Target, a bacterial variant SH3 domain-containing protein: MYYKVAEAHESNYPNPITIKKGTKVKVGDKYNGPENWEKWRYCYTLDNRTEGWVPEQLLVIENEYGIILEDYTAKELNVEKNEIVKGIKELNGWLWCVKLIDNDEGWLPKEKLRS

Starting nanobody, numbered sequentially along its chain: QLQLVESGGGLVQAGGSLRLSCTASGFSPFMGWFRQGPGKEREFVASIMAYTGITYYADSVKGRFTISRDNAKNTLYLQMNSLKSEDTAVYYCAAEVFPRGLSVDYYDYWGKGTRVTVSS

Structure prediction before any mutation:
């Protein structure tokens, strides 16, 4: 489904957590703020090179460790207002998108998009 | 509600050093320092990731300021060396629960600030 960017989105967050199906990760602290991020777990790789929020639906958690159920990256997409993106997959209010102009891919908050 | 409390501000002579601390009431994956000088807008100073320890610095403070954190104590630090009069500002601790960038608009929680005055 195609969307128009209603509000620009920029992330200069380097090295977003990127993990292959079946990879073991360390599960960090649970979000406990007022936002609707309760379905996210903050994870980091065992080599401490990358960290990021992972949808809880993608994890099987055993103690302080989790096994990722599918390939996942926390990479976000940089977009300007009025750009057109194709939405592929939605998790927890975020949409995995493809920019039409250059085929770059990443997550965008759905609240910044209009269909 | 995440609560942030800064400390360590004060009066220091140019060329001197000062260490700021910020105690948080809970974990946040992305924490940083901002400052607001007299008659100026709040500007980014430095930030740090919780586990990788990746840091970001404003160009004006690179090589002089060092950000660090102690996750066990939920405490953020800013070591400020080689202080200049232009570093005079109120310094704010800030936290971003979902790391998206360095803009002031991305930070969800803020402390009340601690005043740093650099005299010549």
């Amino acid at each position: 489904m195609y969307y128009k960017v209603a509000e620009a989105h920029e992330s200069n967050y380097p090295n977003p957590i990127t993990i292959k199906k079946g990879t073991k990760v360390k599960v960090g602290d649970k979000y406990n703020g007022p936002e609707n991020w309760e379905k996210w777990r903050y994870c980091y790789t065992l080599d401490n090179r990358t960290e990021g929020w992972v949808p809880e639906q993608l994890l099987v958690i055993e103690n302080e460790y989790g096994i990722i159920l599918e390939d996942y990256t926390a990479k976000e997409l940089n977009v300007e207002k009025n750009e057109i993106v194709k939405g592929i997959k939605e998790l927890n209010g975020w949409l995995w998108c493809v920019k039409l102009i250059d085929n770059d891919e990443g997550w965008l908050p759905k609240e910044k998009l209009r269909s | 509600q995440l609560q942030l409390v800064e400390s360590g501000g004060g009066l220091v002579q140019a060329g001197g050093s000062l260490r700021l601390s910020c105690t948080a009431s809970g974990f946040s994956p992305f924490m940083g320092w901002f400052r607001q000088g007299p008659g100026k807008e709040r500007e980014f100073v430095a930030s740090i990731m919780a586990y990788t320890g990746i840091t970001y610095y404003a160009d004006s403070v690179k090589g002089r300021f060092t950000i660090s954190r102690d996750n066990a104590k939920n405490t953020l630090y800013l070591q400020m060396n080689s202080l200049k009069s232009e570093d005079t500002a109120v310094y704010y601790c800030a936290a971003e629960v979902f790391p998206r960038g360095l803009s002031v608009d991305y930070y969800d929680y803020w402390g009340k600030g601690t005043r740093v005055t650099v005299s010549s």

Binding was never measured; all structures and outcomes here came from a predictive model.

## Step 1: Positions 51 and 109

With the binder swaps Y51→I/Y109→W, computed binding went down sharply. Y51 had rested against target Y42, Y44 and E51, whereas Y109 only grazed target P34 and E35. The variant could not be placed reliably. Losing a ring beside the target's tyrosines seemed the likelier cause, though the swaps were not separated.

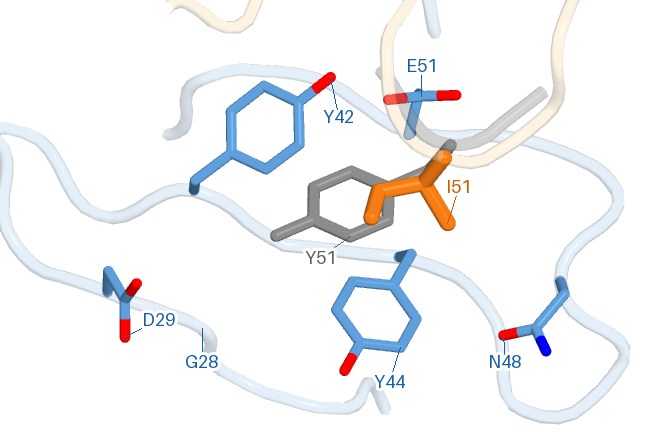
Binder Y51→I, with the old side chain in gray, the new one in orange and target residues, including Y42, Y44 and E51, in blue. Here and below, any dashes link polar atoms that lie close in one sampled model; the description keeps to bonds found in a majority of the models.

## Step 2: Position 49

M49→L left predicted binding essentially unchanged. Methionine had touched target Y13 and E51; leucine kept only E51, while binder V97 gained packing against target W53. Either medium-sized hydrophobic side chain appeared acceptable, and the starting design remained the incumbent, the best design so far.

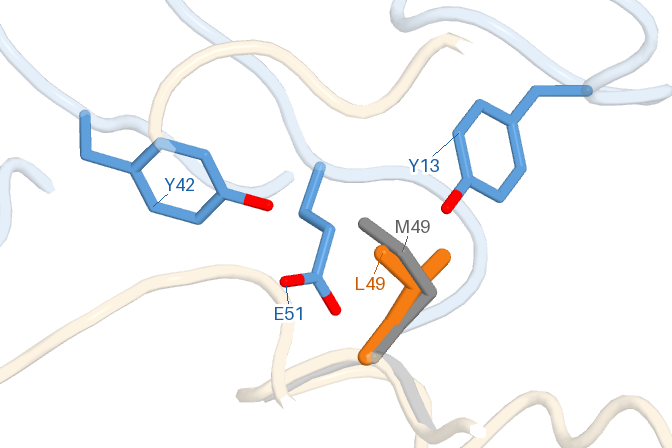
Binder M49→L beside target Y13, Y42 and E51.

## Step 3: Position 52

T52→L gave a far poorer predicted binder. Threonine had fitted against target R49, T50 and E51, hydrogen bonding to E51 through both backbone and side chain. No dependable complex emerged with leucine, whose greater bulk and missing hydroxyl probably suited this polar site badly.

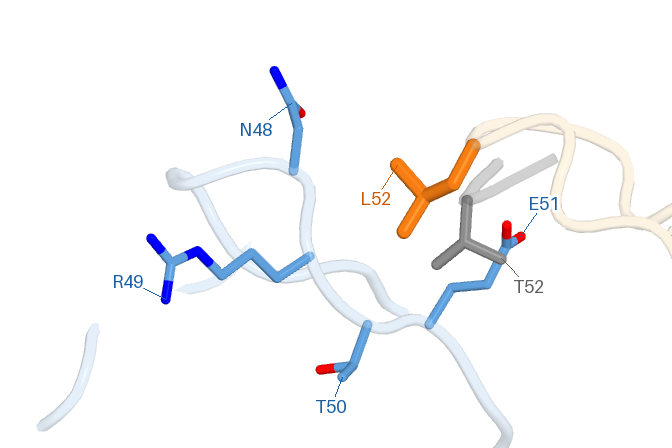
Binder T52→L near target N48, R49, T50 and E51.

## Step 4: Positions 49, 53 and 98

M49→Y/G53→K/F98→D was computed to be highly unfavorable, and the binding mode became uncertain. F98 had nestled among target W37, W40, W53 and W94, while M49 and, faintly, G53 met target E51. Burying a charged aspartate among tryptophans would be costly, although the other swaps may have contributed.

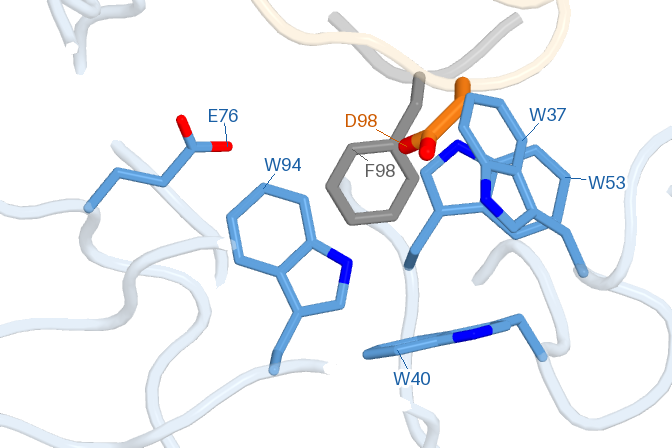
Binder F98→D, laid onto the earlier pose, among target W37, W40, W53 and W94.

## Step 5: Positions 49 and 97

After M49→G/V97→I, the nanobody was much less likely to bind, by the model. Glycine removed the side chain that had met target Y13 and E51, and isoleucine enlarged the one against target Y31 and W37. With no trustworthy structure, the blame could not be divided.

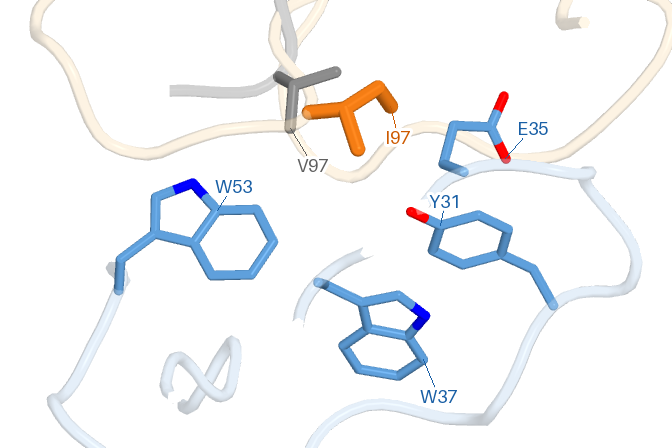
Binder V97→I with target Y31, E35, W37 and W53.

## Step 6: Position 96

Computed binding went up with E96→Q, and this variant became the incumbent. Neither residue held a steady contact with the target, so contacts did not explain the gain. Removing a negative charge may have eased the approach to a surface bearing several acidic residues, or altered the binder's own loop.

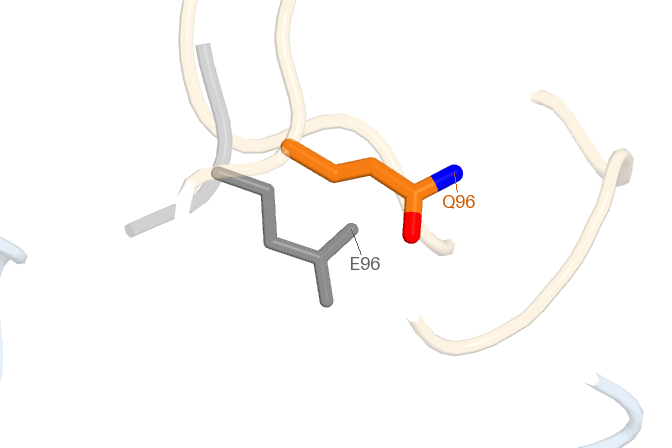
Binder E96→Q, with no target residue close enough to draw.

## Step 7: Positions 51, 99 and 106

Predicted binding was much weaker with Y51→H/P99→I/Y106→R. H51 and I99 kept their predecessors' partners, and R106 traded a hydrogen bond to target N12 for a salt bridge with target E10. However, binder R100 lost its packing against target S11 and its backbone bond to target Y13. Proline's rigidity may have been holding that loop in shape.

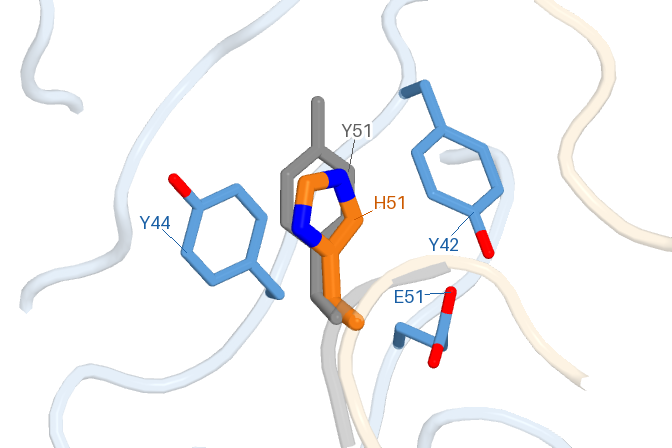
Binder Y51→H against target Y42, Y44 and E51.

## Step 8: Positions 27 and 29

F27→I/P29→V made a much poorer predicted binder. Both original residues had leaned on target Y42, and P29 also on target W53. The model found no convincing placement for the variant, suggesting that branched side chains could not replace the flat ring, the proline's backbone constraint, or both.

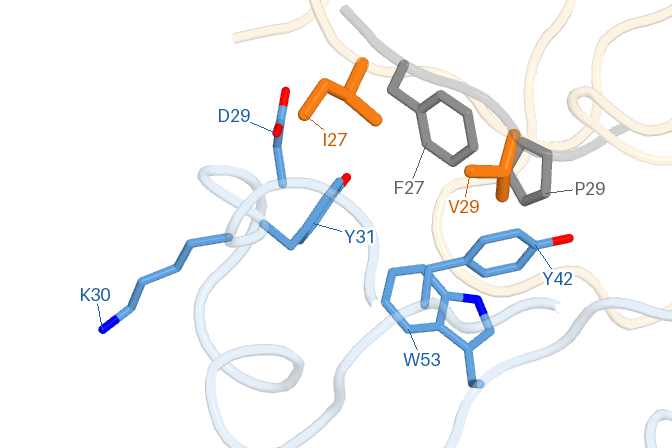
Binder F27→I/P29→V near target D29, Y42 and W53.

## Step 9: Positions 52, 98 and 106

T52→W/F98→V/Y106→N sent computed binding steeply down, leaving no reliable complex. Tryptophan probably crowded the site where threonine had bonded to target E51. Valine offered less surface to target Y31, W37, W53 and W94, and asparagine may have fallen short of target N12, the partner of binder Y106.

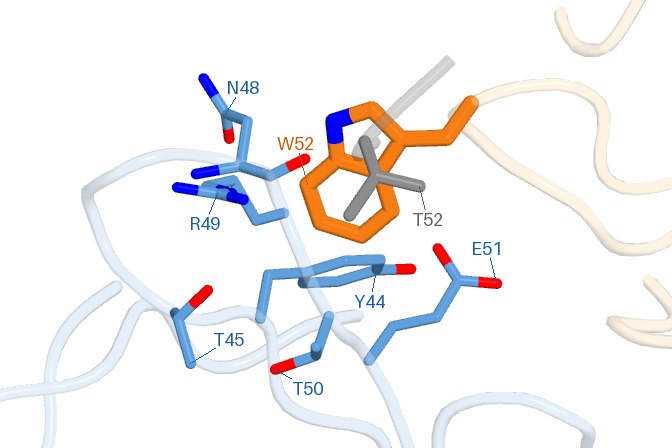
Binder T52→W beside target Y44, N48, R49, T50 and E51.

## Step 10: Positions 52, 56 and 100

The combination T52→R/Y56→I/R100→W was computed to be very unfavorable. Besides removing the threonine hydroxyl, it replaced Y56, which had contacted target P14 and N15, and R100, whose backbone had paired with target N12 and Y13. The resulting structure was too uncertain to single out a cause.

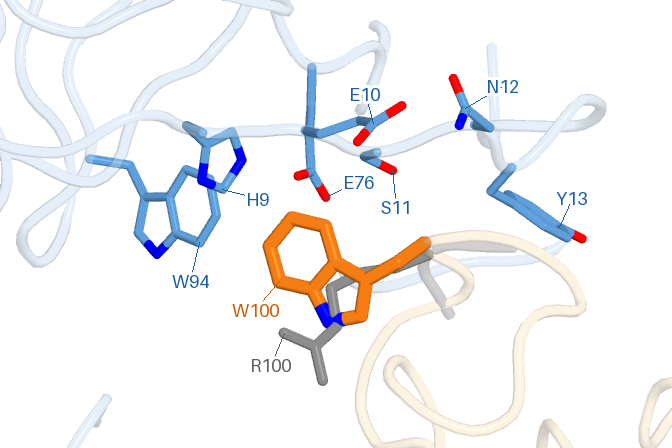
Binder R100→W, laid onto the earlier pose, near target S11, N12, Y13 and W94.

## Step 11: Position 54

I54→Y made predicted binding weaker. Isoleucine had only brushed target N15, whereas tyrosine packed against it and formed a hydrogen bond. Meanwhile, binder R100 lost its backbone bond to target Y13. A new contact at the rim apparently did not repay a disturbance elsewhere.

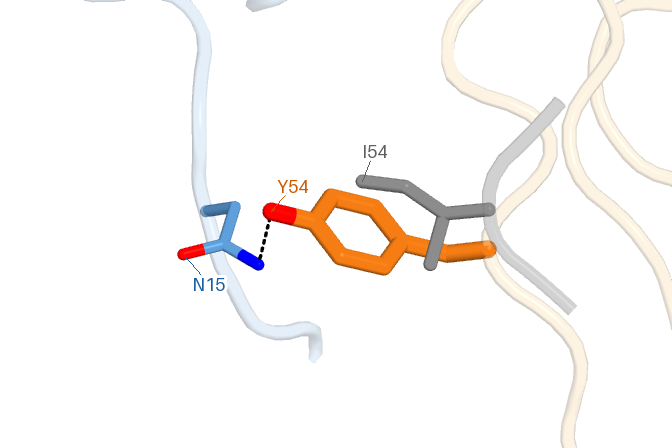
Binder I54→Y next to target N15.

## Step 12: Positions 49, 52 and 106

By the model, M49→G/T52→V/Y106→R was far less likely to bind. G49 lost target Y13, R106 found no lasting partner, and V52 kept only the backbone hydrogen bond to target E51. The nanobody shifted, and binder V97 lost its backbone bond to target W53 as Q96 and P99 reached that residue. Valine resembles threonine without the hydroxyl, hinting that shape alone was insufficient, though the accompanying swaps clouded the comparison.

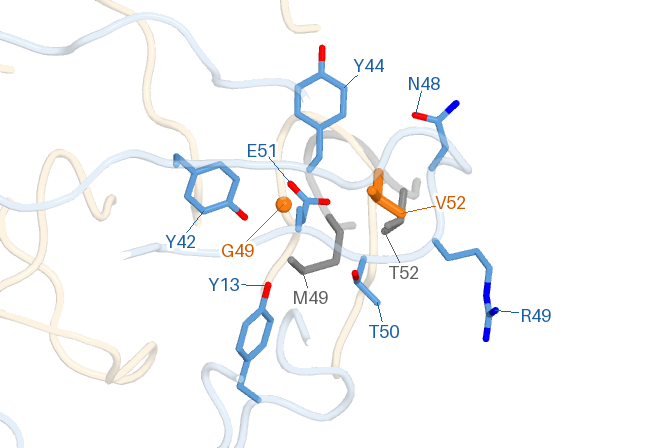
Binder M49→G/T52→V with target Y13, N48, R49 and E51.

## Step 13: Positions 49 and 50

M49→L/A50→Y produced a better predicted binder, and both swaps joined Q96 in the incumbent. L49 met target Y13 and E51, and Y50 preserved alanine's backbone bond to target E51. Binder F27 took over from P29 against target W53. Leucine alone had been neutral, before E96→Q, which pointed toward tyrosine or the pairing. The new ring gained no target contact, so any benefit from it was probably indirect.

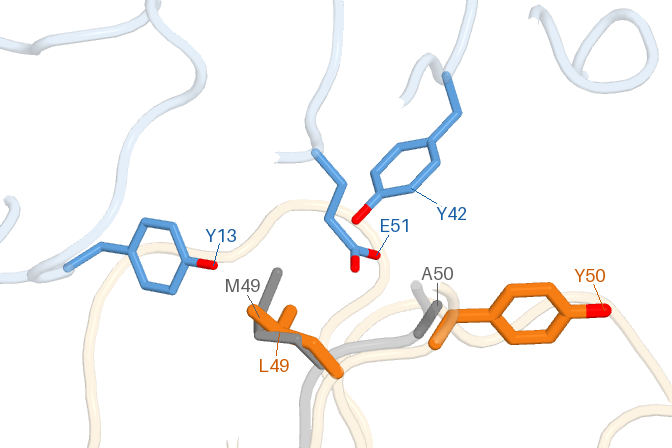
Binder M49→L/A50→Y beside target Y13, Y42 and E51.

## Step 14: Positions 97, 98 and 103

Predicted binding grew stronger with V97→I/F98→M/S103→G, which became the incumbent. I97 retained valine's contacts and added packing against target W53, while flexible, hydrophobic M98 settled among target W37, W53 and W94. G103 had no stable partner, but may have let the loop adjust: binder L102 gained a backbone bond to target N12, and Y106 exchanged its bond there for packing against target S11. No swap could be credited alone.

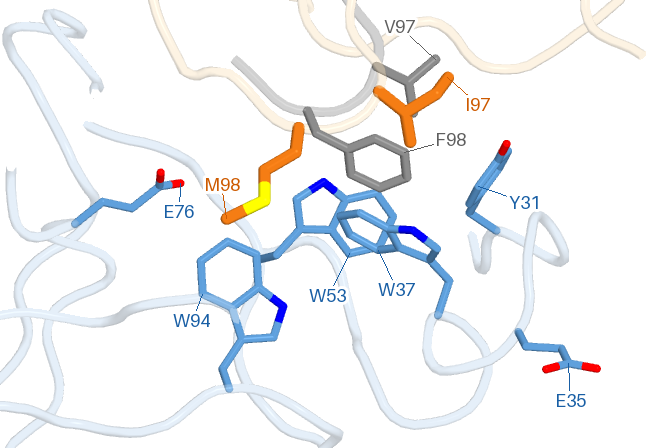
Binder V97→I/F98→M among target Y31, W37, W53 and W94.

## Step 15: Position 52

T52→H was computed to be strongly unfavorable. Histidine made hydrogen bonds to target N48 and the backbone of T45 and T50, but gave up the side-chain bond to target E51. Binder Y51 also came away from target Y42. The new bonds apparently could not substitute for threonine's compact fit.

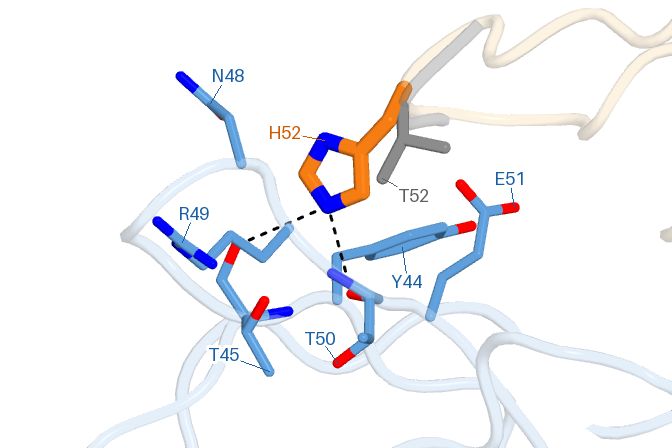
Binder T52→H with target T45, N48, T50 and E51.

## Step 16: Positions 52, 56 and 102

Computed binding went far down with T52→H/Y56→I/L102→N, and no credible arrangement was found. Y56 had lain against target P14, and the L102 backbone had bonded to target N12. Since histidine alone had already been very damaging, little could be learned about its companions.

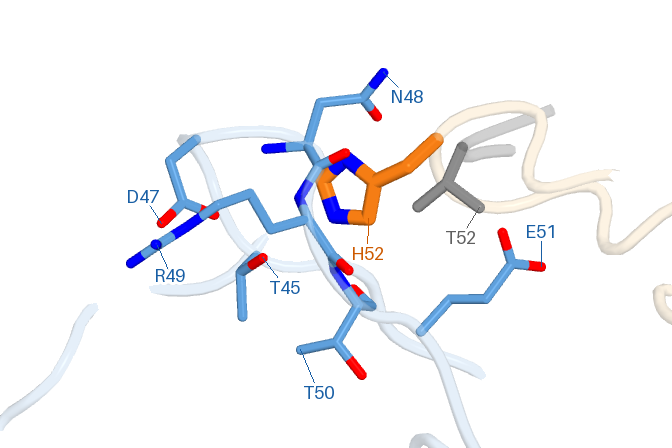
Binder T52→H, laid onto the earlier pose, near target N48, R49, T50 and E51.

## Step 17: Positions 51 and 97

Y51→F/I97→W yielded a far poorer predicted binder. F51 kept its backbone bond and its contacts with target Y42 and Y44, but stopped packing against target E51. W97 left target Y31 and reached G33, P34 and W37. The missing hydroxyl, the bulky indole or both could have been responsible.

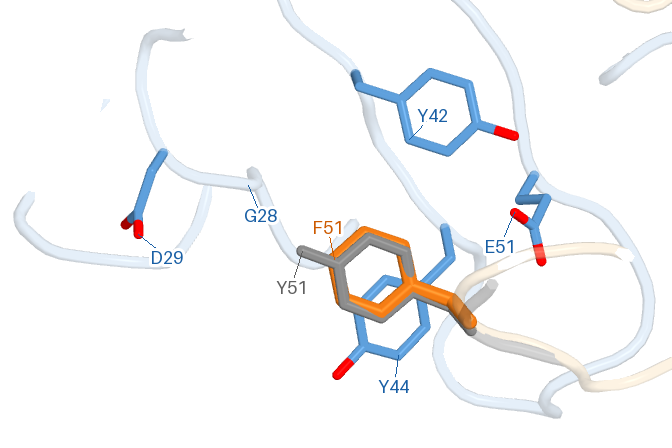
Binder Y51→F near target D29, Y42, Y44 and E51.

## Step 18: Position 100

With R100→Y, predicted binding was much weaker. Tyrosine preserved the backbone bonds to target S11, N12 and Y13 and added packing against target H9, E76 and W94, so the contacts did not account for the loss. Arginine's positive charge may have mattered near target E10 and E76, even without a salt bridge.

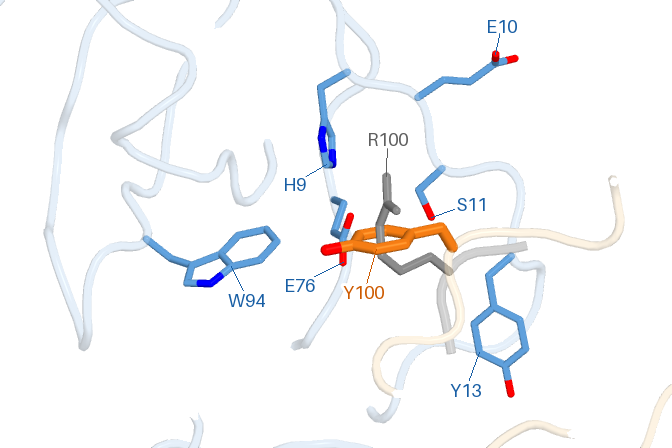
Binder R100→Y beside target H9, E10, E76 and W94.

## Step 19: Positions 27, 50 and 51

F27→I/Y50→K/Y51→V left the nanobody much less likely to bind, by the model. I27 lost target Y42 and W53, both K50 and V51 lost their backbone bonds to target E51, and V51 touched only target Y44. Removing the aromatic side chains seemingly loosened the backbone's hold as well.

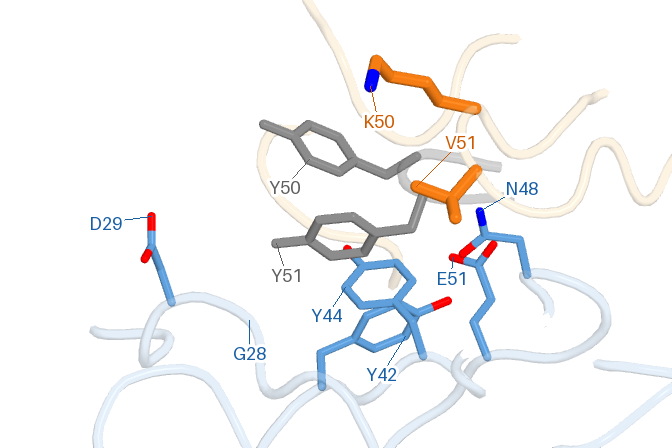
Binder Y50→K/Y51→V with target Y42, Y44 and E51.

## The resulting design

The best design came from step 14 and carried M49→L/A50→Y/E96→Q/V97→I/F98→M/S103→G. It was a far better predicted binder than the start, with a confidently modelled interface.

Its sequence: QLQLVESGGGLVQAGGSLRLSCTASGFSPFMGWFRQGPGKEREFVASILYYTGITYYADSVKGRFTISRDNAKNTLYLQMNSLKSEDTAVYYCAAQIMPRGLGVDYYDYWGKGTRVTVSS

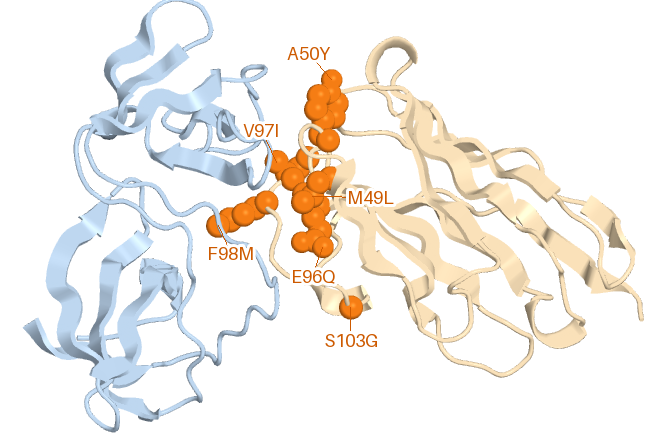
The whole final complex, with the target pale blue, the binder pale orange and side chains that differ from the start as orange spheres.

The predictions favored a binder whose backbone at positions 50 to 52 bonded to target E51. Small, polar T52 and aromatic Y51 suited this site: every variant replacing either fared far worse, although only T52 was swapped alone. Position 49 accepted leucine or methionine, and L49 did best alongside Y50.

Against the target's aromatic surface, the model preferred hydrophobic side chains: binder F27 and P29 at target Y42, I97 at target Y31 and W53, and M98 among the tryptophans. Along target S11 to Y13, it favored binder P99, positively charged R100 with its backbone bonds intact, and Y106. Neutral glutamine was preferred to glutamate at binder position 96.

The predictions argued against enlarging binder T52 or placing tyrosine at 54 or 100. Less certainly, because the swaps came in groups, they also disfavored glycine at 49, tryptophan at 97, and aspartate or valine at 98. Extra contacts alone were a poor guide to stronger predicted binding.